Changing a minibinder against a Streptomyces molybdate-binding protein

The target is the molybdate ABC transporter substrate-binding protein from Streptomyces.

Target sequence: QGTARPLWISQVVAAVPDGAPAPALDSVDALRAALTSATGIAYSTGPSGTALLDLLDRLGLAETLADRLVQAPPGVPAGSLLSSGRADLAFQQLSELMDLPGVTVLGPLPGDTAITSVFGAAVLASTTEPDRARAALDLLAGDEASKLAAARGMEPVER

Starting binder sequence: SEKQLKVFADAGIALLPRNQSGEFRIMTPEDAEDLGPNMIRDAMKLLRRRLGVIDLTEEEIDALF

The predicted pose of the binder on its target:
Amino acid sequence: QGTARPLWISQVVAAVPDGAPAPALDSVDALRAALTSATGIAYSTGPSGTALLDLLDRLGLAETLADRLVQAPPGVPAGSLLSSGRADLAFQQLSELMDLPGVTVLGPLPGDTAITSVFGAAVLASTTEPDRARAALDLLAGDEASKLAAARGMEPVER
Amino acid sequence: SEKQLKVFADAGIALLPRNQSGEFRIMTPEDAEDLGPNMIRDAMKLLRRRLGVIDLTEEEIDALF
Repeated sequence: QGTARPLWISQVVAAVPDGAPAPALDSVDALRAALTSATGIAYSTGPSGTALLDLLDRLGLAETLADRLVQAPPGVPAGSLLSSGRADLAFQQLSELMDLPGVTVLGPLPGDTAITSVFGAAVLASTTEPDRARAALDLLAGDEASKLAAARGMEPVER
Repeated sequence: SEKQLKVFADAGIALLPRNQSGEFRIMTPEDAEDLGPNMIRDAMKLLRRRLGVIDLTEEEIDALF
């Protein structure tokens, strides 16, 4: 169909193990300090992990931190590396971190370092039931889906 | 996962991440991991309950995750 609609906005957040010191993240300088103080930095596969690596490069820290990065295997939440002791700082979508045991979420990244993703949906041209598919798209863009997204730490895209 | 995305495709829906230039692109399994299994599961169940466009039981949906 080609009529893609944005639905949900998701942000990468930082987290530390429960009970660990919580570094400040309220400025780019604070973010740099948190990153350089970490001994193990967990990140995910996929676009959010790629975005983190790009951010480290933009901050001039990619080489400095290369030996400290620990990529979670596909299907493994990066935050689980905190509770297992493989990392002392993790970056992952809030929706993946908010319900994990043993982690404390610190919040989103400051200012221009924020990493956000927009997810949308479209009706497929191949569908044999386009009216029902459009109704499904409308439902995903509606209030019930927005409440589900909010419960998962995402925001609905404004209309 | 590919199985999860196929459930939406069978209902006529593609889930799509948006790239940095503002263009929507085909979702990969890695993109689905960023969206998160809990949200994908919730969306499947909502579509099933409200519209019946997903021909799986809730038990079958849970088994995809």

All structures and binding outcomes here come from computational predictions, not measurements.

Problem: Is the p.Arg18Glu/p.Asn38Tyr variant predicted to be a poorer binder than the starting design?

Solution: Yes, it is modelled as poorer, and the starting design stays. On the binder's strand, Glu18 keeps arginine's backbone hydrogen bond to target Val118, while Tyr38 in the second helix still rests against target Arg152. Binder Ile13 and Asp34 lose some packing, but the contacts do not show whether the charge reversal or the bulky ring is responsible.

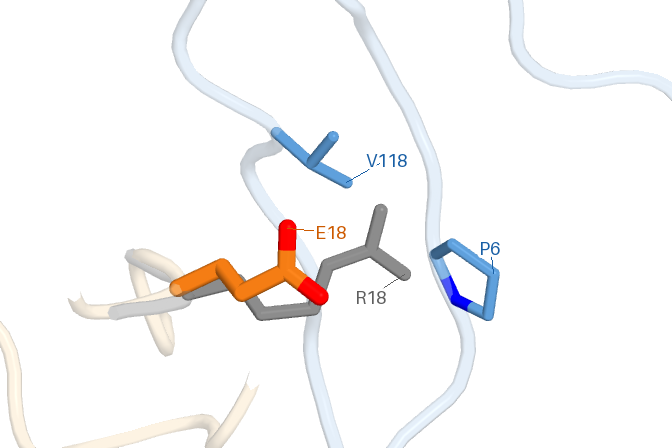
The p.Arg18Glu change with target Pro6 and Val118, showing the old side chain in gray, the new in orange and target residues in blue. Only one of the repeated predictions is pictured each time, with dashes for its possible hydrogen bonds; only those that persist from model to model count as bonds in the text.

Problem: Is the p.Leu35Trp/p.Leu47Val variant expected to bind more strongly or more weakly than the best design so far?

Solution: More weakly, by prediction, so both changes are dropped. Leu35, in the binder's first helix, nestles against target Trp8, Phe119 and Met154. Tryptophan keeps Phe119 but trades the others for polar Ser10 and Ser117. In the binder's second helix, the shorter Val47 retains target Leu140 and loses Ala136 and Leu139. Either loss of hydrophobic packing could matter.

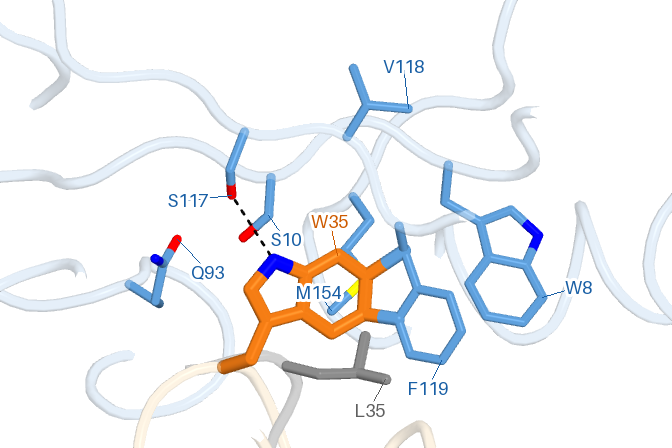
The p.Leu35Trp change with target Trp8, Ser10, Ser117, Phe119 and Met154.

Problem: Does p.Leu35Ile/p.Ala43Val leave predicted binding unchanged?

Solution: No, computed binding goes down, and the pair is discarded. Val43, in the binder's second helix, fits more closely against target Trp8 and Leu140 than alanine does. Binder Ile35 gains a backbone hydrogen bond to target Ser95 but gives up Trp8 and Met154. Isoleucine branches nearer the backbone than leucine, so shape may matter here as well as hydrophobicity.

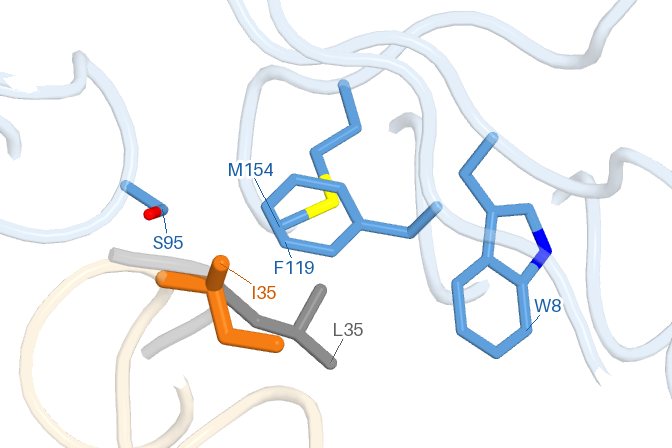
The p.Leu35Ile change with target Trp8, Ser95, Phe119 and Met154.

Problem: Does p.Phe24Arg/p.Glu33Gln reduce the binder's predicted affinity?

Solution: Yes, modelled affinity seems to decrease, and neither change is kept. The binder's loop residue Phe24 covers target Ala4, Pro6 and Gly120, whereas arginine meets only Ala4, plausibly because a charged chain suits this nonpolar patch poorly. In the binder's first helix, Gln33 still hydrogen-bonds to target Thr45 but loses glutamate's contacts with Pro74 and Gly75.

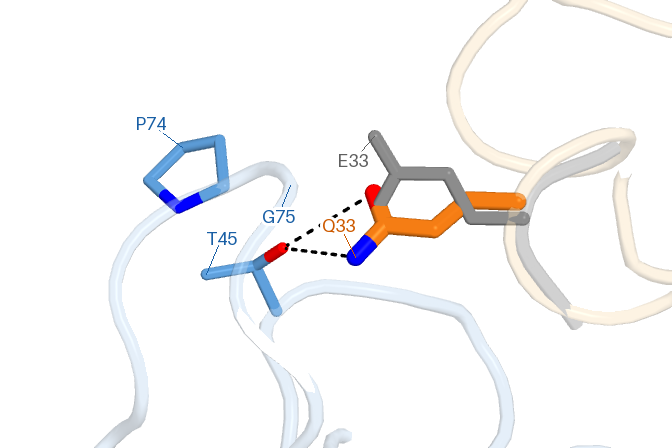
The p.Glu33Gln change with target Thr45, Pro74 and Gly75.

Problem: Is p.Phe24Leu/p.Gly36Asn tolerated without loss of predicted affinity?

Solution: No, computed affinity is lost, so the design is set aside. Binder Leu24 only grazes the patch that phenylalanine covers, suggesting that the broad ring is useful there. In the loop between the binder's helices, Asn36 adds a hydrogen bond to target Ser95, though it may also cost some of glycine's backbone freedom.

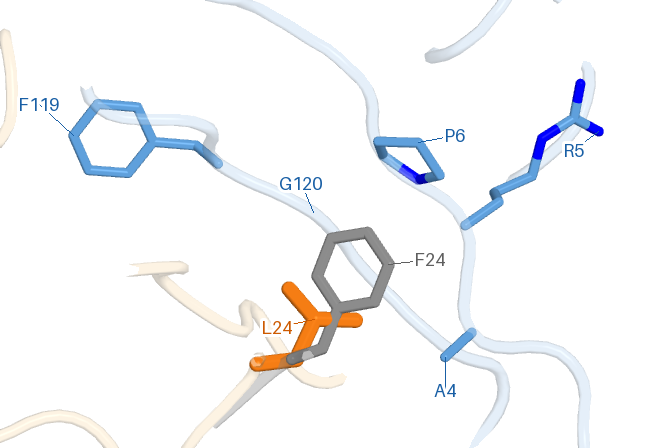
The p.Phe24Leu change with target Ala4, Pro6 and Gly120.

Problem: Is the p.Asp34Tyr/p.Arg50His variant predicted to be a poorer binder than the best design so far?

Solution: Yes, far poorer in the model, and it is dropped. Asp34, in the binder's first helix, hydrogen-bonds to the side chain and backbone of target Ser48. Tyrosine spreads onto target Val12, Ser117 and Phe119 but forfeits those bonds. In the binder's second helix, His50 replaces a salt bridge to target Glu144 with a hydrogen bond. Wider contact apparently cannot make up for these polar pairings.

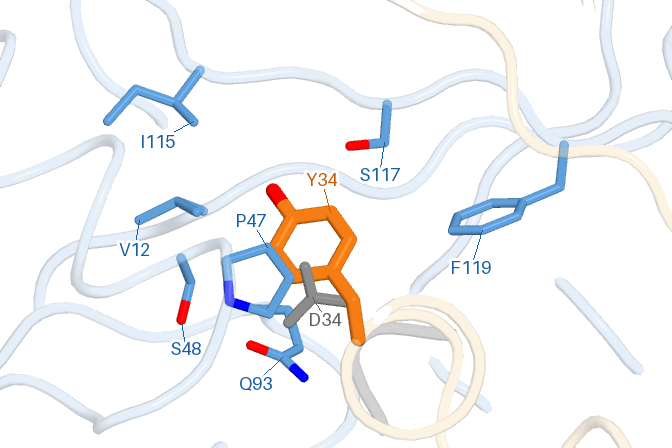
The p.Asp34Tyr change with target Val12, Pro47, Ser48, Gln93, Ser117 and Phe119.

Problem: Is the p.Met27Val/p.Glu30Lys variant modelled as a stronger or weaker binder than the best design so far?

Solution: Much weaker, by prediction, and it goes no further. Binder Met27 originally lies against target Phe119 from a loop, and first-helix Glu30 meets target Gly46. The variant cannot be placed reliably on the target, so contacts cannot separate the effect of the shorter side chain from that of the reversed charge.

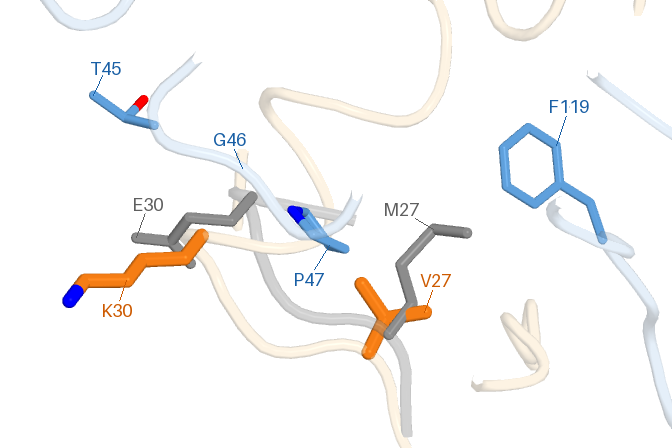
The p.Met27Val/p.Glu30Lys changes with target Thr45, Gly46, Pro47 and Phe119.

Problem: Does p.Leu15Phe/p.Pro17Asn leave predicted binding unchanged?

Solution: Yes, computed binding is about the same, so the starting design remains. On the binder's strand, Phe15 reaches target Trp8 and Leu140, where leucine only skims Gly120 and Ala121. Binder Asn17 keeps proline's contact with target Phe119. The extra hydrophobic contact brings no evident net benefit in this pair.

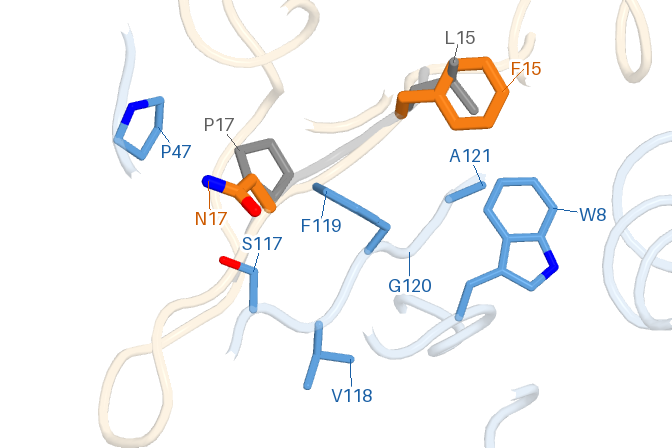
The p.Leu15Phe/p.Pro17Asn changes with target Trp8, Phe119, Gly120 and Ala121.

Problem: Does p.Gly36Arg/p.Leu51Tyr reduce the binder's predicted affinity?

Solution: Yes, modelled affinity seems to fall sharply, and both changes are discarded. Leu51, in the binder's second helix, sits against target Ala135, Ala136 and Leu139, while binder Gly36 brushes target Glu96. Larger residues might crowd the helix contact or strain the loop, but the variant's placement is too uncertain to tell.

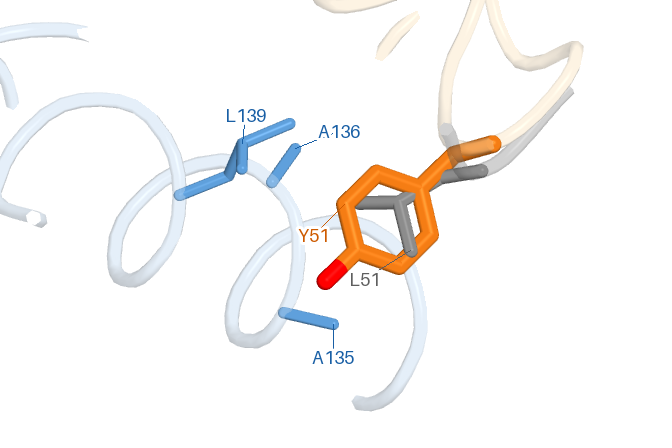
The p.Leu51Tyr change with target Ala135, Ala136 and Leu139.

Problem: Is p.Arg18Leu/p.Leu35Val tolerated without loss of predicted affinity?

Solution: No, the computed loss is large, and the pair is dropped. Binder Leu18 preserves the strand's backbone bond to target Val118. Binder Val35, like isoleucine, holds target Phe119 and bonds to Ser95 but misses Trp8 and Met154. That makes the valine the likelier cause, though it is not tested alone.

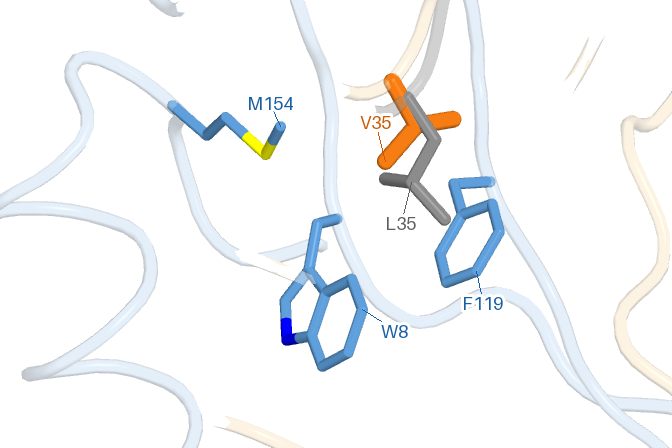
The p.Leu35Val change with target Trp8, Phe119 and Met154.

Problem: Is the p.Glu30Asp/p.Leu35His variant predicted to be a poorer binder than the best design so far?

Solution: Yes, it is modelled as poorer and is not kept. The binder's shorter Asp30 leaves target Gly46 and only just reaches Pro47. Of leucine's target partners, binder His35 retains only Phe119. A polar ring is probably a poor substitute among these hydrophobic side chains.

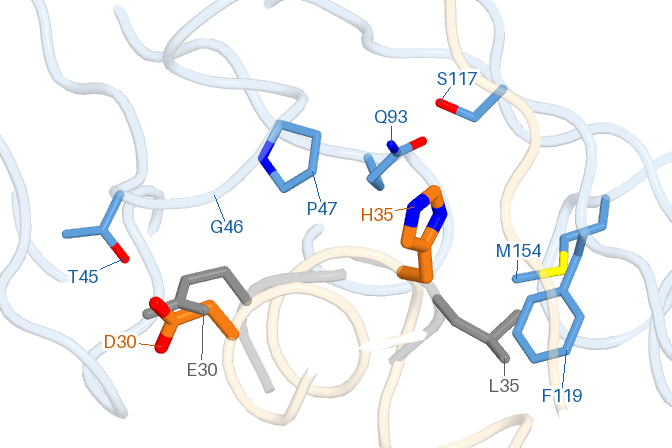
The p.Glu30Asp/p.Leu35His changes with target Gly46, Pro47, Phe119 and Met154.

Problem: Is the p.Ala14Leu/p.Pro17Met variant modelled as a stronger or weaker binder than the best design so far?

Solution: Stronger, by prediction, and both strand changes are carried forward. Binder Leu14 keeps alanine's backbone bond to target Ala122 and offers a larger nonpolar surface to Leu124. Binder Met17 loses proline's contact with target Phe119 and only skims Ser117 and Val118, while binder Leu16 and Phe24 gain packing along that target strand. Leucine's bulk or the removal of a rigid proline could each help.

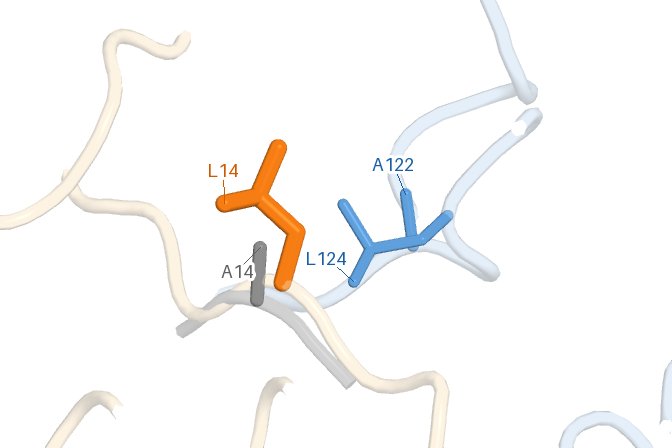
The p.Ala14Leu change with target Ala122 and Leu124.

Problem: Does p.Val7Ala/p.Glu30Ala leave predicted binding unchanged?

Solution: Yes, computed binding roughly matches the best design so far, which stays. Binder position 7, in a loop, has no consistent target contact with either residue. Binder Ala30 gives up glutamate's contact with target Gly46, suggesting that this contact contributes little.

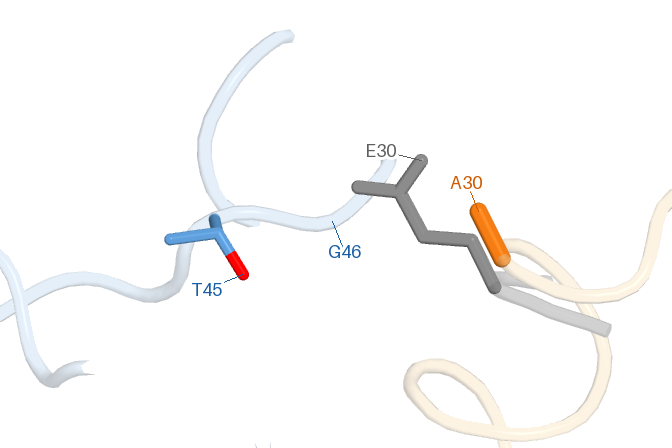
The p.Glu30Ala change with target Thr45 and Gly46.

Problem: Does p.Ala9Pro/p.Ala11Gly reduce the binder's predicted affinity?

Solution: No, modelled affinity seems to increase, and both changes are kept. These binder loop positions have at most glancing target contact before or after. Their neighbors make the gains: binder Phe8 settles against target Arg132 and Ala133, and binder Asp10 hydrogen-bonds to target Thr127. Proline restricts the backbone and glycine allows unusual turns, so together they may reshape the loop to fit.

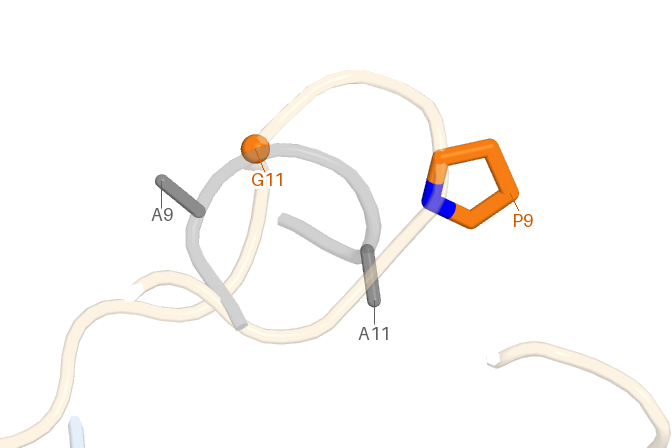
The p.Ala9Pro/p.Ala11Gly changes, with the old binder laid onto the new pose and no target residue near enough to draw.

Problem: Is p.Leu14Ala/p.Leu35Phe tolerated without loss of predicted affinity?

Solution: No, computed affinity drops, so both leucines stay. Binder Ala14 keeps the same partners with a smaller side chain. In the best design so far, binder Leu35 now lies against target Pro47, Gln93 and Phe119. Phenylalanine exchanges the first two for Ser10 and Ser117, and neighboring binder Asp34 loses its hydrogen bonds to target Gln92. The ring may unsettle this region, although the return to alanine could also contribute.

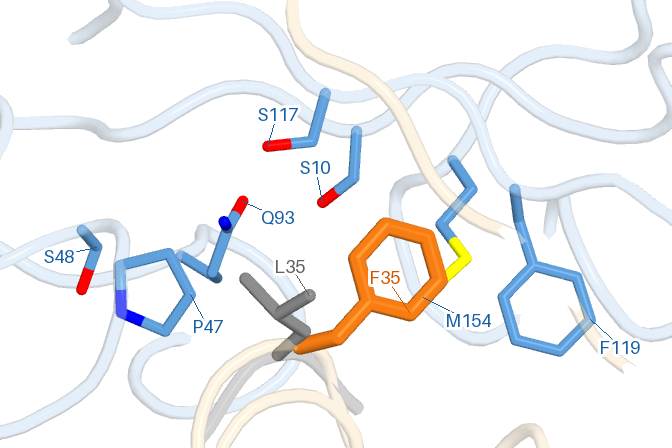
The p.Leu35Phe change with target Ser10, Pro47, Gln93, Ser117 and Phe119.

Problem: Is the p.Asn38Asp/p.Ala43Leu variant predicted to be a poorer binder than the best design so far?

Solution: Yes, far poorer in the model, and it is discarded. The local contacts do not explain this: binder Asp38 gains a salt bridge to target Arg152, and binder Leu43 extends beyond target Trp8 to Leu140, Ala145 and Leu148. However, binder Asp31, Glu33 and Asp34 lose contacts, so added bulk beneath the second helix may displace the first.

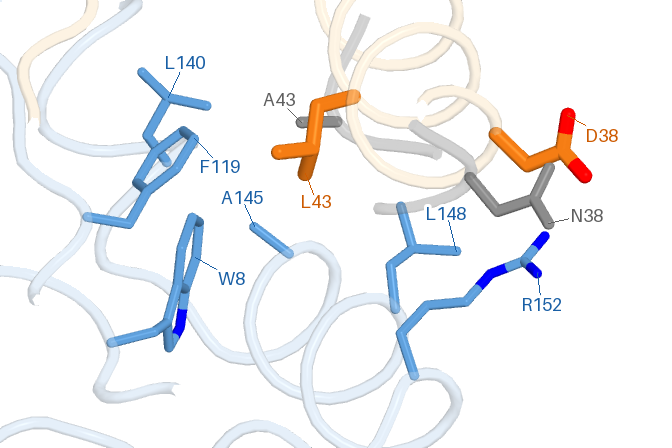
The p.Asn38Asp/p.Ala43Leu changes with target Trp8, Leu140, Ala145, Leu148 and Arg152.

Problem: Is the p.Asn19Glu/p.Arg49Glu variant expected to bind more strongly or more weakly than the best design so far?

Solution: More weakly, by prediction, and neither change is kept. Binder strand position 19 stays at the fringe of the interface, near target Thr116. In the binder's second helix, Glu49 loses arginine's faint contact with target Glu144. Repulsion between these glutamates is possible, but such marginal contacts explain little.

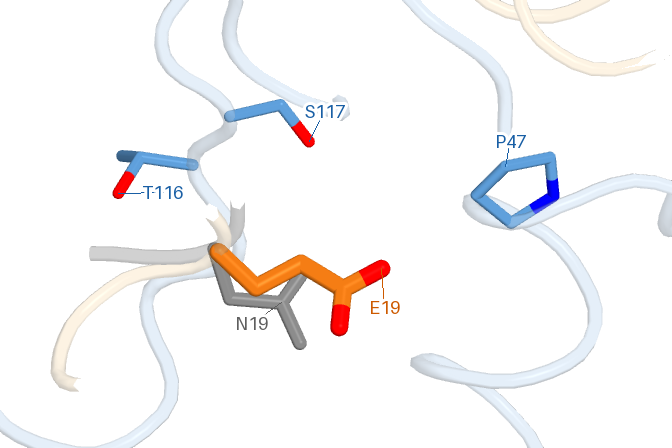
The p.Asn19Glu change with target Pro47, Thr116 and Ser117.

Problem: Does p.Phe24Leu/p.Glu33Gln leave predicted binding unchanged?

Solution: No, computed binding goes down steeply, and the pair is dropped. Binder Leu24 retains target Pro6 but loses Ala4, Val118 and Gly120, again pointing to the value of the ring. Binder Gln33 slips away from target Gly75. Both changes also appear in earlier designs with weaker predicted binding, but never alone.

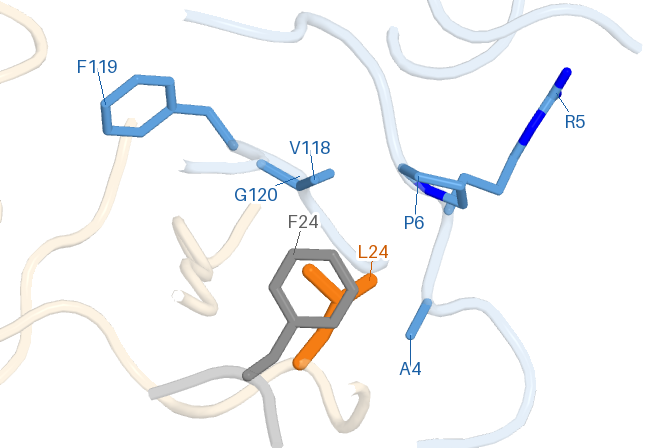
The p.Phe24Leu change with target Ala4, Pro6, Val118 and Gly120.

The best design overall carries p.Ala9Pro/p.Ala11Gly/p.Ala14Leu/p.Pro17Met. It is predicted to bind far better than the start, with a confidently modelled interface.

Final binder sequence: SEKQLKVFPDGGILLLMRNQSGEFRIMTPEDAEDLGPNMIRDAMKLLRRRLGVIDLTEEEIDALF

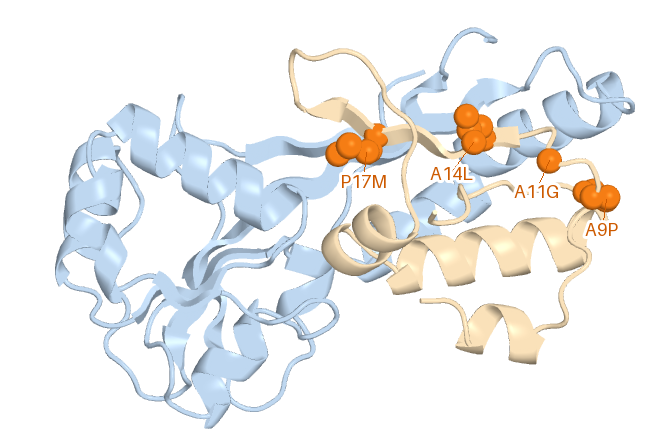
The whole final complex, with the target pale blue, the binder pale orange and side chains that differ from the start as orange spheres.

The predictions favor a binder whose backbone, from Gly12 to Gln20, pairs with the target's between Leu124 and Thr116. They favor Leu14 together with Met17 in that strand, and Pro9 together with Gly11 in the preceding loop, where Phe8 and Asp10 then reach the target. The binder's second helix lays nonpolar Met39, Leu46, Leu47 and Leu51 over target Trp8, Ala136, Leu139, Leu140 and Leu148, while binder Asp42 and Arg50 form salt bridges to target Arg152 and Glu144, respectively.

Since the changes come in pairs, preferences at single binder positions are inferences. The predictions favor an aromatic ring at 24, glutamate at 33, a small hydrogen-bonding aspartate at 34, leucine at 35, flexible glycine at 36 and small alanine at 43. They argue against rings or beta-branched side chains at 35, against added bulk at 34, 36 or 43, and against gaining local contacts at the expense of the neighboring fit.